Changes to a minibinder against an Enterococcus Rep family protein

The starting design is an 82-residue minibinder that lays its first strand alongside a strand of its target, a Rep family protein from Enterococcus, and rests its helices on the largely nonpolar surface next to it. All the complexes here are computed, and every binding outcome is a prediction drawn from them, not a measurement.

Starting design: QNYRMFEEDGIFILKGKNREISLSKGASSEEIIKFLRKLAKINAMAFLLFLASSFFKENVVERGDKEALKAAKEILKELESQ

Target: MSEKIIKGRDWAFIVYPESAPENWREVLDETRMRWVESPLHDKDFNPDGTPKKPHWHVMLSADGPITLKAINKIIEPLNTPAPQKVGSGRGMIRYFIRFCCKVLNKE

Predicted complex (target, then binder):
């Protein structure tokens, strides 16, 4: 019973064109939650230098905190890797800069 | 409010239900800064995702557009203070 329940308002996940159903955007739209889709990332590399599969970054926002279990149920039809909780406000921006846009961390 | 971002024929596009804005490859620093400000005003998440895009990397960072990069950092500071 020492495991804590992960809750968050804002969640980030990756959608793969090769794995997601064609209607994945309609699935998200039916949730009535706010979400944003990045441009397609098709030039990224893993830390070991191998190419990453083409993907979109998607951020999904609930009106209040939801559990990891709830977000997984929502995105399950999209065939995505596990979502990540994104901190609110300042934490969200810091997470984004560190993990999605390294260019602004230079210097 | 749901937004999609994509590139088409050298143009970066943000598209929502009732709004669309765009930025052409090779845009001037002034045009890029106006786009950054407009984008952040429309949706902070879209702004952040744009900064992570290959379009921003190729047209701002790799070109050494220091004014546009400075503007992006200023907008980030403003968003952090909210």
């Amino acid at each position: 019973m020492s495991e804590k329940i992960i809750k968050g308002r804002d969640w980030a996940f990756i959608v793969y064109p090769e794995s997601a159903p064609e209607n994945w955007r309609e699935v998200l739209d039916e949730t009535r939650m706010r979400w944003v889709e990045s441009p397609l990332h098709d030039k990224d590399f893993n830390p070991d230098g191998t190419p990453k599969k083409p993907h979109w970054h998607v951020m999904l926002s609930a009106d209040g905190p939801i559990t990891l279990k709830a977000i997984n149920k929502i995105i399950e039809p999209l065939n995505t890797p596990a979502p990540q909780k994104v901190g609110s406000g300042r934490g969200m921006i810091r997470y984004f800069i560190r993990f999605c846009c390294k260019v602004l961390n230079k210097e | 409010q749901n937004y999609r971002m994509f590139e088409e024929d050298g143009i970066f596009i943000l598209k929502g239900k009732n709004r669309e804005i765009s930025l052409s490859k090779g845009a001037s620093s002034e045009e890029i800064i106006k786009f950054l400000r407009k984008l952040a005003k429309i949706n902070a998440m879209a702004f952040l995702l744009f900064l992570a895009s290959s379009f921003f990397k190729e047209n701002v960072v790799e070109r050494g557009d220091k004014e546009a990069l400075k503007a992006a950092k200023e907008i980030l500071k403003e968003l952090e203070s909210q």

In the binder's first strand, Y3 and M5 make backbone hydrogen bonds with target E37, R4 forms a salt bridge with the same residue, and the preceding N2 hydrogen-bonds to target D29 and W35. The binder's second helix covers target V36, M59, M92 and F96, while its third and fourth helices reach target K43, I93, V103 and L104. Each round alters the running best, initially the starting design. Residues belong to the binder unless marked as the target's.

Round 1. M5H, L48F and A52L are made together. In the first strand, M5 lies against target S38 and P39; in the second helix, L48 touches target F96, and A52 meets target F96, C100 and C101. This variant is predicted to bind far less tightly than the running best. It has no reliable placement, so its contacts are unknown. Larger side chains may crowd target F96, but no single change can be blamed.

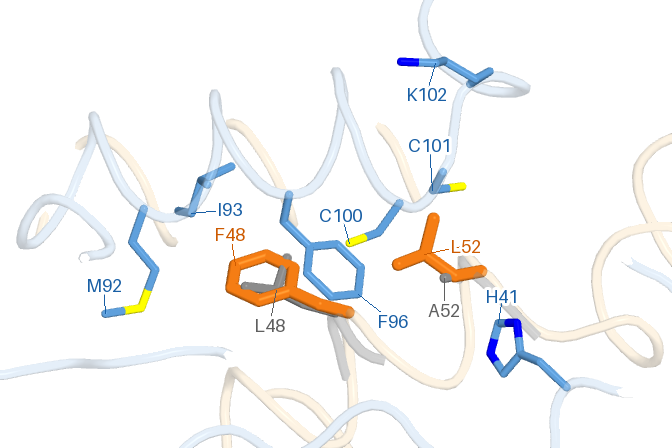
A52L and L48F laid onto the earlier design's pose near target F96, C100 and C101, with old side chains gray, new ones orange and target residues blue. The close-ups each come from a single predicted structure, whose polar contacts are dashed; the text counts only contacts that most of the models share.

Round 2. The changes are R4S, N43D and M45R. R4 pairs with target E37 but sits near the like-charged target R25, loop residue N43 grazes target V36, and M45 in the second helix contacts target M59 and M92. The set is computed to be roughly binding-neutral and is not kept. S4 hydrogen-bonds to target E37, and D43 stays marginal. R45 retains the methionine's partners, adds target V36, and hydrogen-bonds to target S61 and the backbone of target R34. The lost salt bridge and repulsion from target R34 may offset these gains.

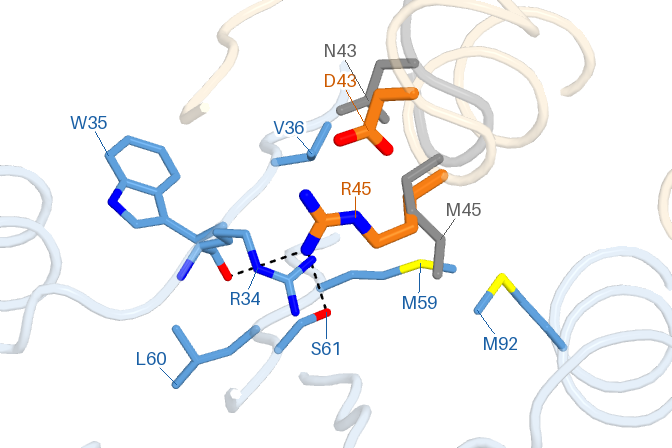
M45R and N43D beside target R34, V36, M59, S61 and M92.

Round 3. M5F, F6Y and F12Y alter the first two strands. M5 rests on target S38 and P39, F12 also meets target P39, and F6 has no lasting contact. Per the model, the combination probably impairs recognition of the target severely. No trustworthy pose emerges. A rigid ring at position 5 or an added hydroxyl at 12 might fit poorly around the target's proline.

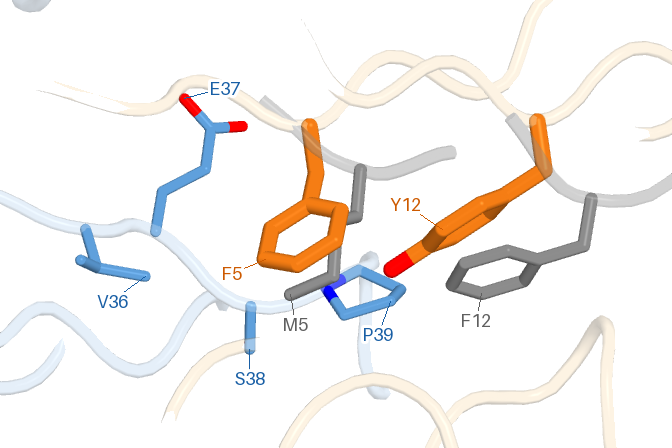
M5F and F12Y with target V36, E37, S38 and P39.

Round 4. This round combines A46F, A52W and F56N. A46 in the second helix brushes target V36, A52 sits against target F96, C100 and C101, and F56 in the third helix just reaches target V103. After these changes, the binder is expected to show a large loss in affinity relative to the running best. Its position on the target is uncertain. Replacing small alanines with aromatic rings plausibly stops the helix from seating.

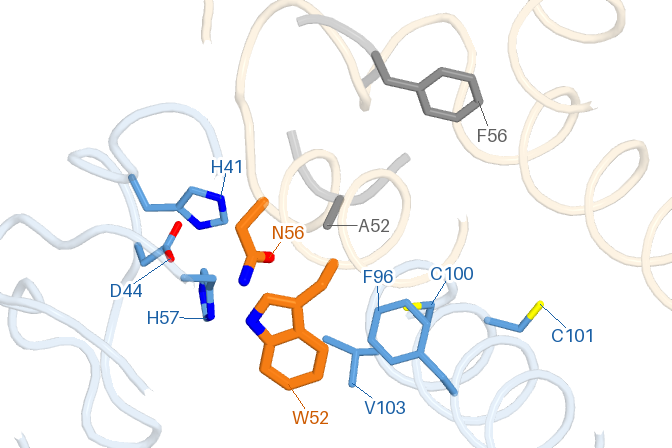
A52W and F56N near target F96, C100, C101 and V103.

Round 5. L48M and L49V in the second helix accompany E80R in the fourth. L48 touches target F96, L49 spans target V36, S38 and F96, and E80 leans on target I93. Binding is modelled for the trio, which hurts it. The pose is too doubtful to read. The shorter, branched valine may underfill the space at 49, though the other changes could contribute.

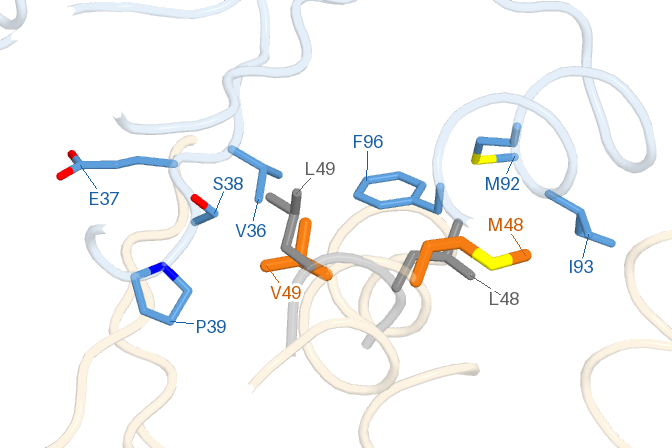
L49V and L48M with target V36, S38 and F96.

Round 6. L49F alone replaces the leucine lying against target V36, S38 and F96. Given this change, predicted binding rises, and the variant becomes the running best. F49 contacts target V36, E37, S38 and H57, so its broad ring probably covers the target's strands more fully. Elsewhere, M45 picks up target Y95 and L79 reaches target G89 and I93, while A52 loses target C101.

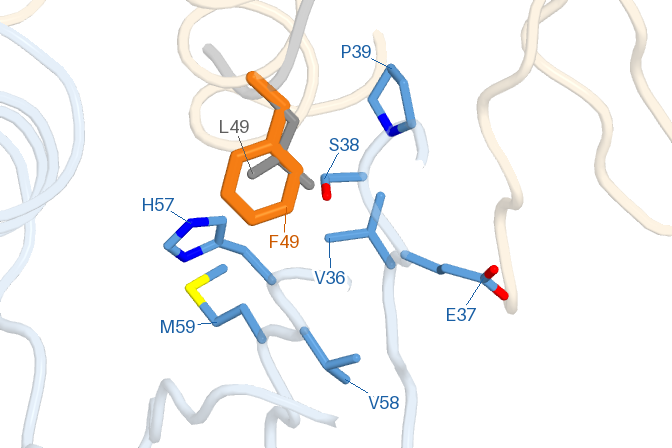
L49F among target V36, E37, S38 and H57.

Round 7. M5L changes a first-strand residue that now touches target V36, S38 and P39. Taken alone, the M5L variant may well bind as tightly as the running best, by prediction, and it is not adopted. L5 keeps target S38 and P39 and the backbone bond to target E37, but not target V36, and M45 loses target Y95. Leucine seems an adequate nonpolar substitute of similar size.

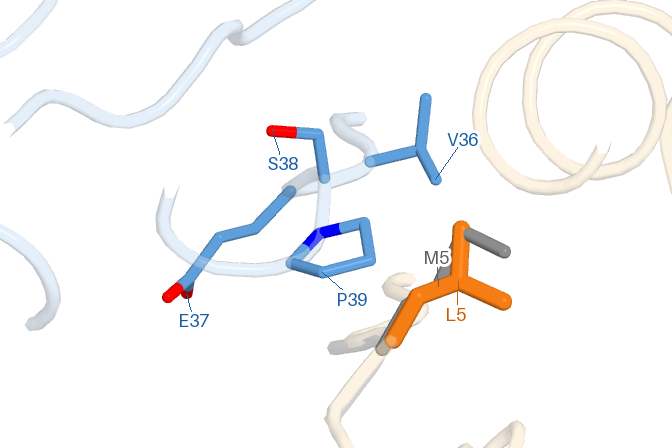
M5L alongside target E37, S38 and P39.

Round 8. M5L returns with E20S and M45I. M5 lies along target V36, S38 and P39, E20 in the third strand has no steady partner, and M45 touches target V36, M59, M92 and Y95. The combination is a predicted gain for binding, and all three changes carry forward. L5 sits as in round 7, S20 makes no lasting contact, and I45 holds target V36, M59 and M92. F49 adds target V58, while L79 leaves target G89 and I93. The less flexible isoleucine may suit this nonpolar patch, but its effect is not separated from that of E20S.

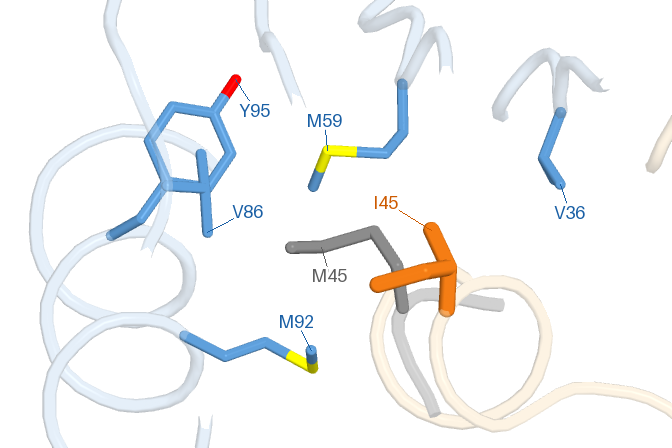
M45I with target V36, M59, M92 and Y95.

Round 9. F6Y adds a hydroxyl to a first-strand ring with no persistent target contact. Per the model, it probably leaves recognition of the target intact, and the running best stands. Y6 only skims target P39, which suggests that the hydroxyl has little to engage.

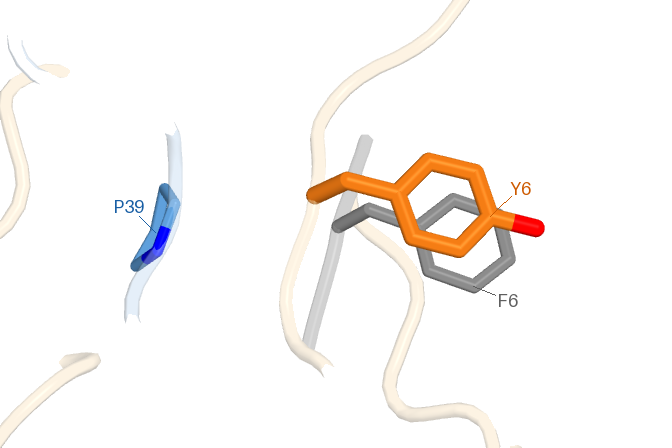
F6Y near target P39.

Round 10. The changes are R4L, I45V and L51I. R4 forms the salt bridge with target E37, I45 contacts target V36, M59 and M92, and L51 in the second helix touches target F96. With these in place, the binder is predicted to show a steep loss in affinity relative to the running best. No dependable pose is found. Removing the charge pair while reshaping the helix's nonpolar face may loosen both parts of the interface.

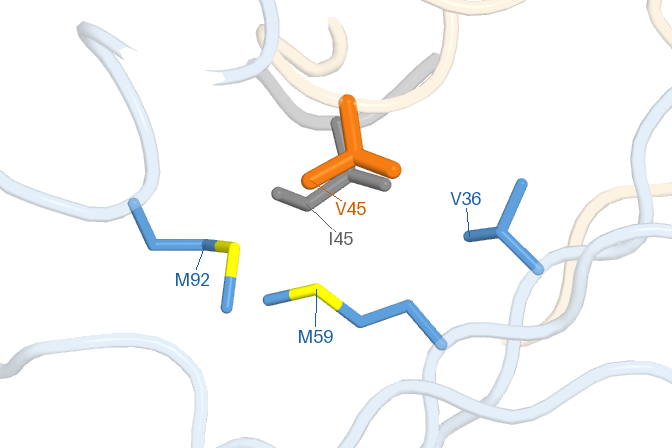
I45V beside target V36, M59 and M92.

Round 11. N43I, L48F and L51H come together. N43 lightly touches target V36, L48 rests on target M92 and F96, and L51 shares target F96. Binding is computed for the set, which hurts it badly. The binder cannot be placed with confidence. A bulky ring and a polar one may jointly disturb the packing around target F96; L48F also appears in round 1, but is not isolated in either case.

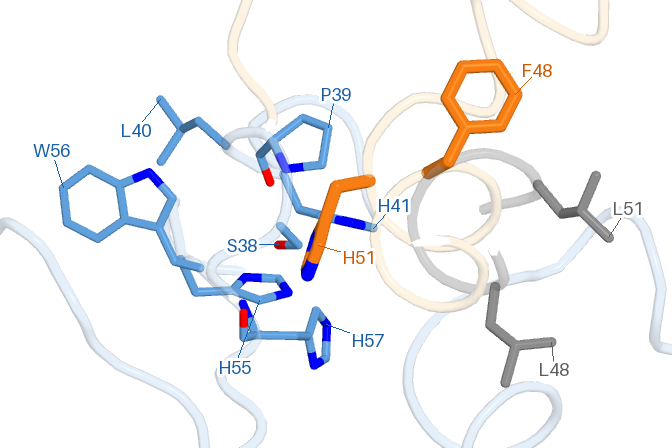
L51H and L48F laid onto the earlier design's pose, with target S38, P39, H41 and H57.

Round 12. R63K exchanges one positive side chain for another at a loop position with no steady target contact. Modelled binding, given R63K, stays about level, and the change is left behind. K63 likewise finds no partner, the likely reason it matters little, although L51 gains a contact with target L104.

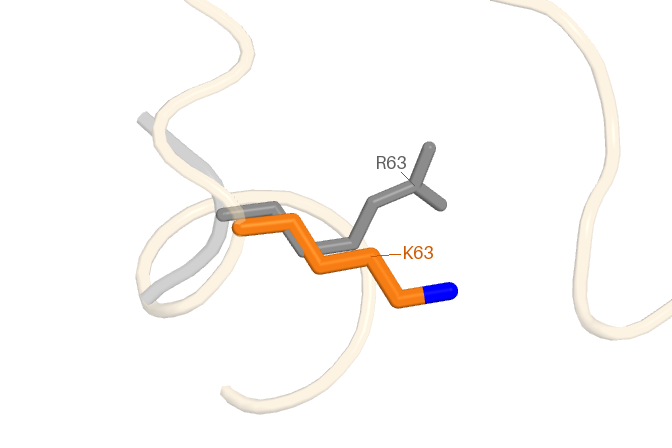
R63K, with no target residue close enough to draw.

Round 13. L48H puts a polar ring where leucine meets target M92 and F96. On its own, the L48H variant is expected to bind about as tightly as the running best, which keeps its leucine. H48 touches the same target residues. The compact ring can apparently supply similar packing, so this position need not be strictly aliphatic.

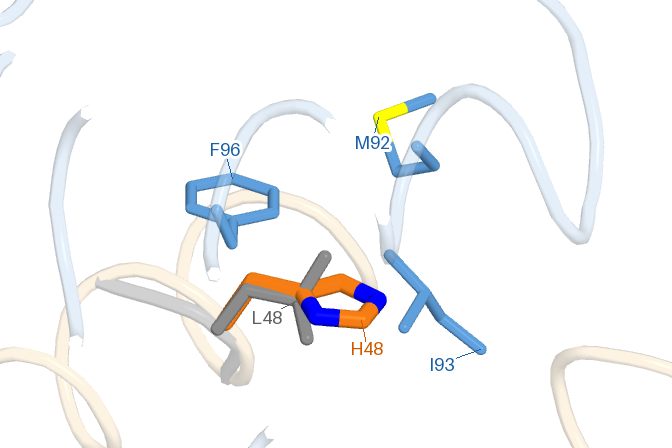
L48H next to target M92, I93 and F96.

Round 14. Y3H and R4M are joined by A52L. Y3 lies on target V36 and pairs its backbone with target W35 and E37, R4 bridges to target E37, and A52 faces target F96, C100 and C101. Together they are a large predicted loss for binding. The complex is too uncertain to show new contacts. Crowding at 52 would fit rounds 1 and 4, although the strand changes may also be costly.

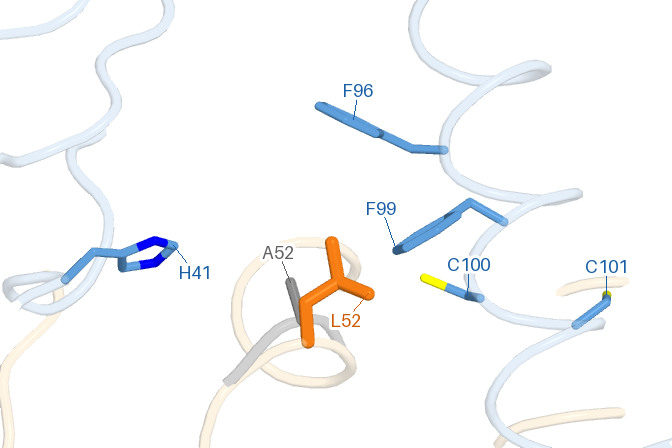
A52L with target H41, F96, C100 and C101.

Round 15. This round makes F6Y, A52S and E62D. A52 sits against target F96, C100 and C101, while neither F6 nor loop residue E62 has a steady contact. Per the model, the set probably enhances recognition of the target, and it becomes the running best. S52 keeps the alanine's partners, and Y6 and D62 remain unengaged. In the third helix, F56 gains target L104 and V61 gains target V103. Serine is small enough that it may subtly reseat the helices, but the contacts do not establish which change is responsible.

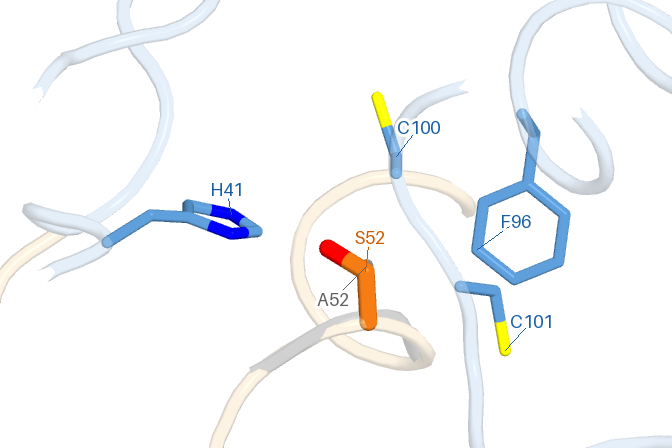
A52S with target H41, F96, C100 and C101.

Round 16. The changes are L5I, F49L and F56M. L5 touches target S38 and P39, F49 spreads across target V36, E37, S38, H57, V58 and C100, and F56 meets target L104. After them, the binder is expected to show far lower affinity than the running best. It settles into no convincing pose. Undoing round 6 probably contributes, though the other two changes may add to the loss.

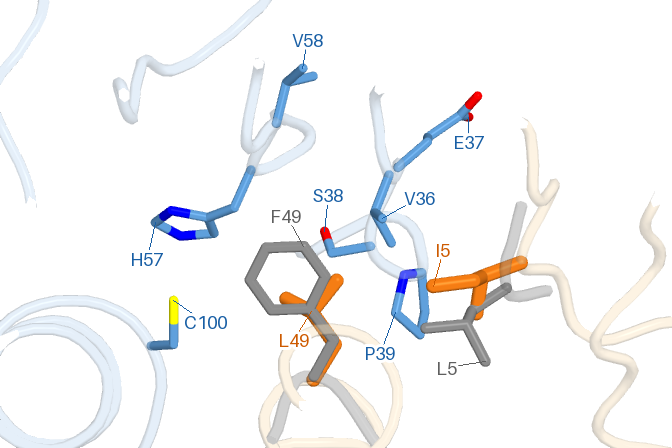
F49L and L5I laid onto the earlier design's pose, near target V36, S38, P39 and H57.

Round 17. F49M alone puts a flexible chain in place of the ring covering target V36, E37, S38, H57, V58 and C100. Given F49M, predicted binding drops, so phenylalanine stays. M49 keeps target V36, E37 and S38 and, like I45, picks up target F96, but it misses target H57, V58 and C100. L51 and S52 lose target F96, and S52 also loses target C101. The ring's shape therefore seems to matter beyond its nonpolar character.

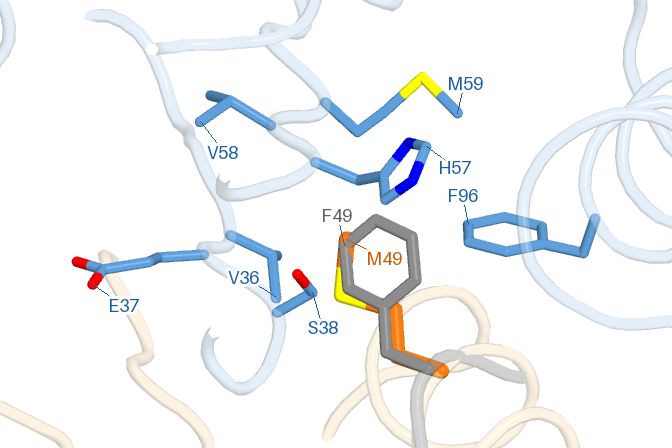
F49M among target V36, S38, H57, V58 and F96.

Round 18. L51W, F56E and L76F alter the second, third and fourth helices. L51 contacts target F96 and L104, F56 touches target L104, and L76 grazes target I93 and L104. Taken as a whole, the variant is predicted to bind much less tightly than the running best. W51 only brushes target C101, E56 scarcely reaches target V103, and K57 loses that valine. F76 does settle against target I93 and L104, but this probably cannot repay the nonpolar packing lost with a bulky ring at 51 and a charge at 56.

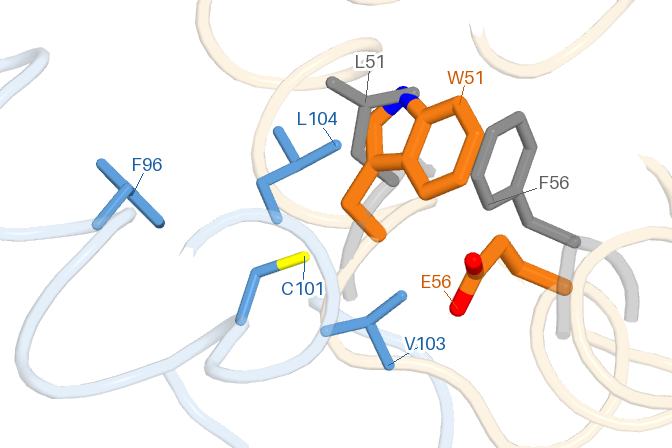
L51W and F56E near target F96, C101, V103 and L104.

The overall best is the design from round 15, which carries M5L, F6Y, E20S, M45I, L49F, A52S and E62D. It is predicted to bind far better than the starting design, and its interface is modelled with confidence.

Final design: QNYRLYEEDGIFILKGKNRSISLSKGASSEEIIKFLRKLAKINAIAFLFFLSSSFFKENVVDRGDKEALKAAKEILKELESQ

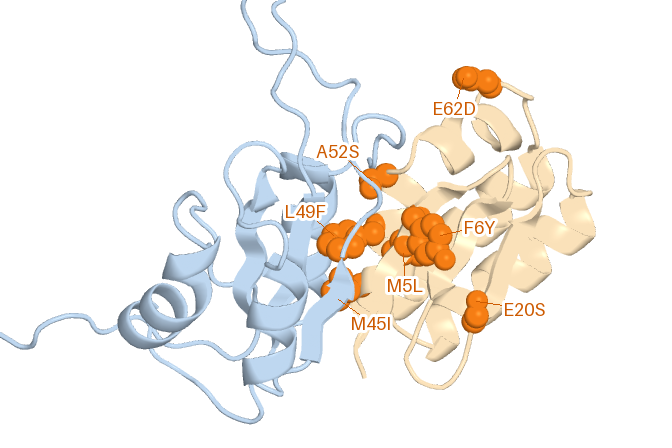
The whole final complex, with the target pale blue, the binder pale orange and side chains that differ from the start as orange spheres.

For this target, the predictions favor a paired strand beside a closely fitted, mostly nonpolar helix. Binder positions 3 and 5 supply the backbone pairing along target W35 and E37, with leucine or methionine at 5 covering target P39. Position 4 appears to suit a side chain that can form a salt bridge or hydrogen bond with target E37.

The clearest preference is phenylalanine at 49, which reaches target H57 and outperforms both leucine and methionine in single changes. Around it, the favored design has isoleucine at 45 against target V36, M59 and M92, leucines at 48 and 51 against target F96, and a small residue at 52. Histidine is tolerated at 48. Nonpolar F56 and V61 extend the interface to target L104 and V103.

The predictions argue against bulk at 52, loss of the ring at 56 and replacement of L51, although these warnings all come from combined changes. Conservative swaps away from the interface, made alone, offer little predicted benefit.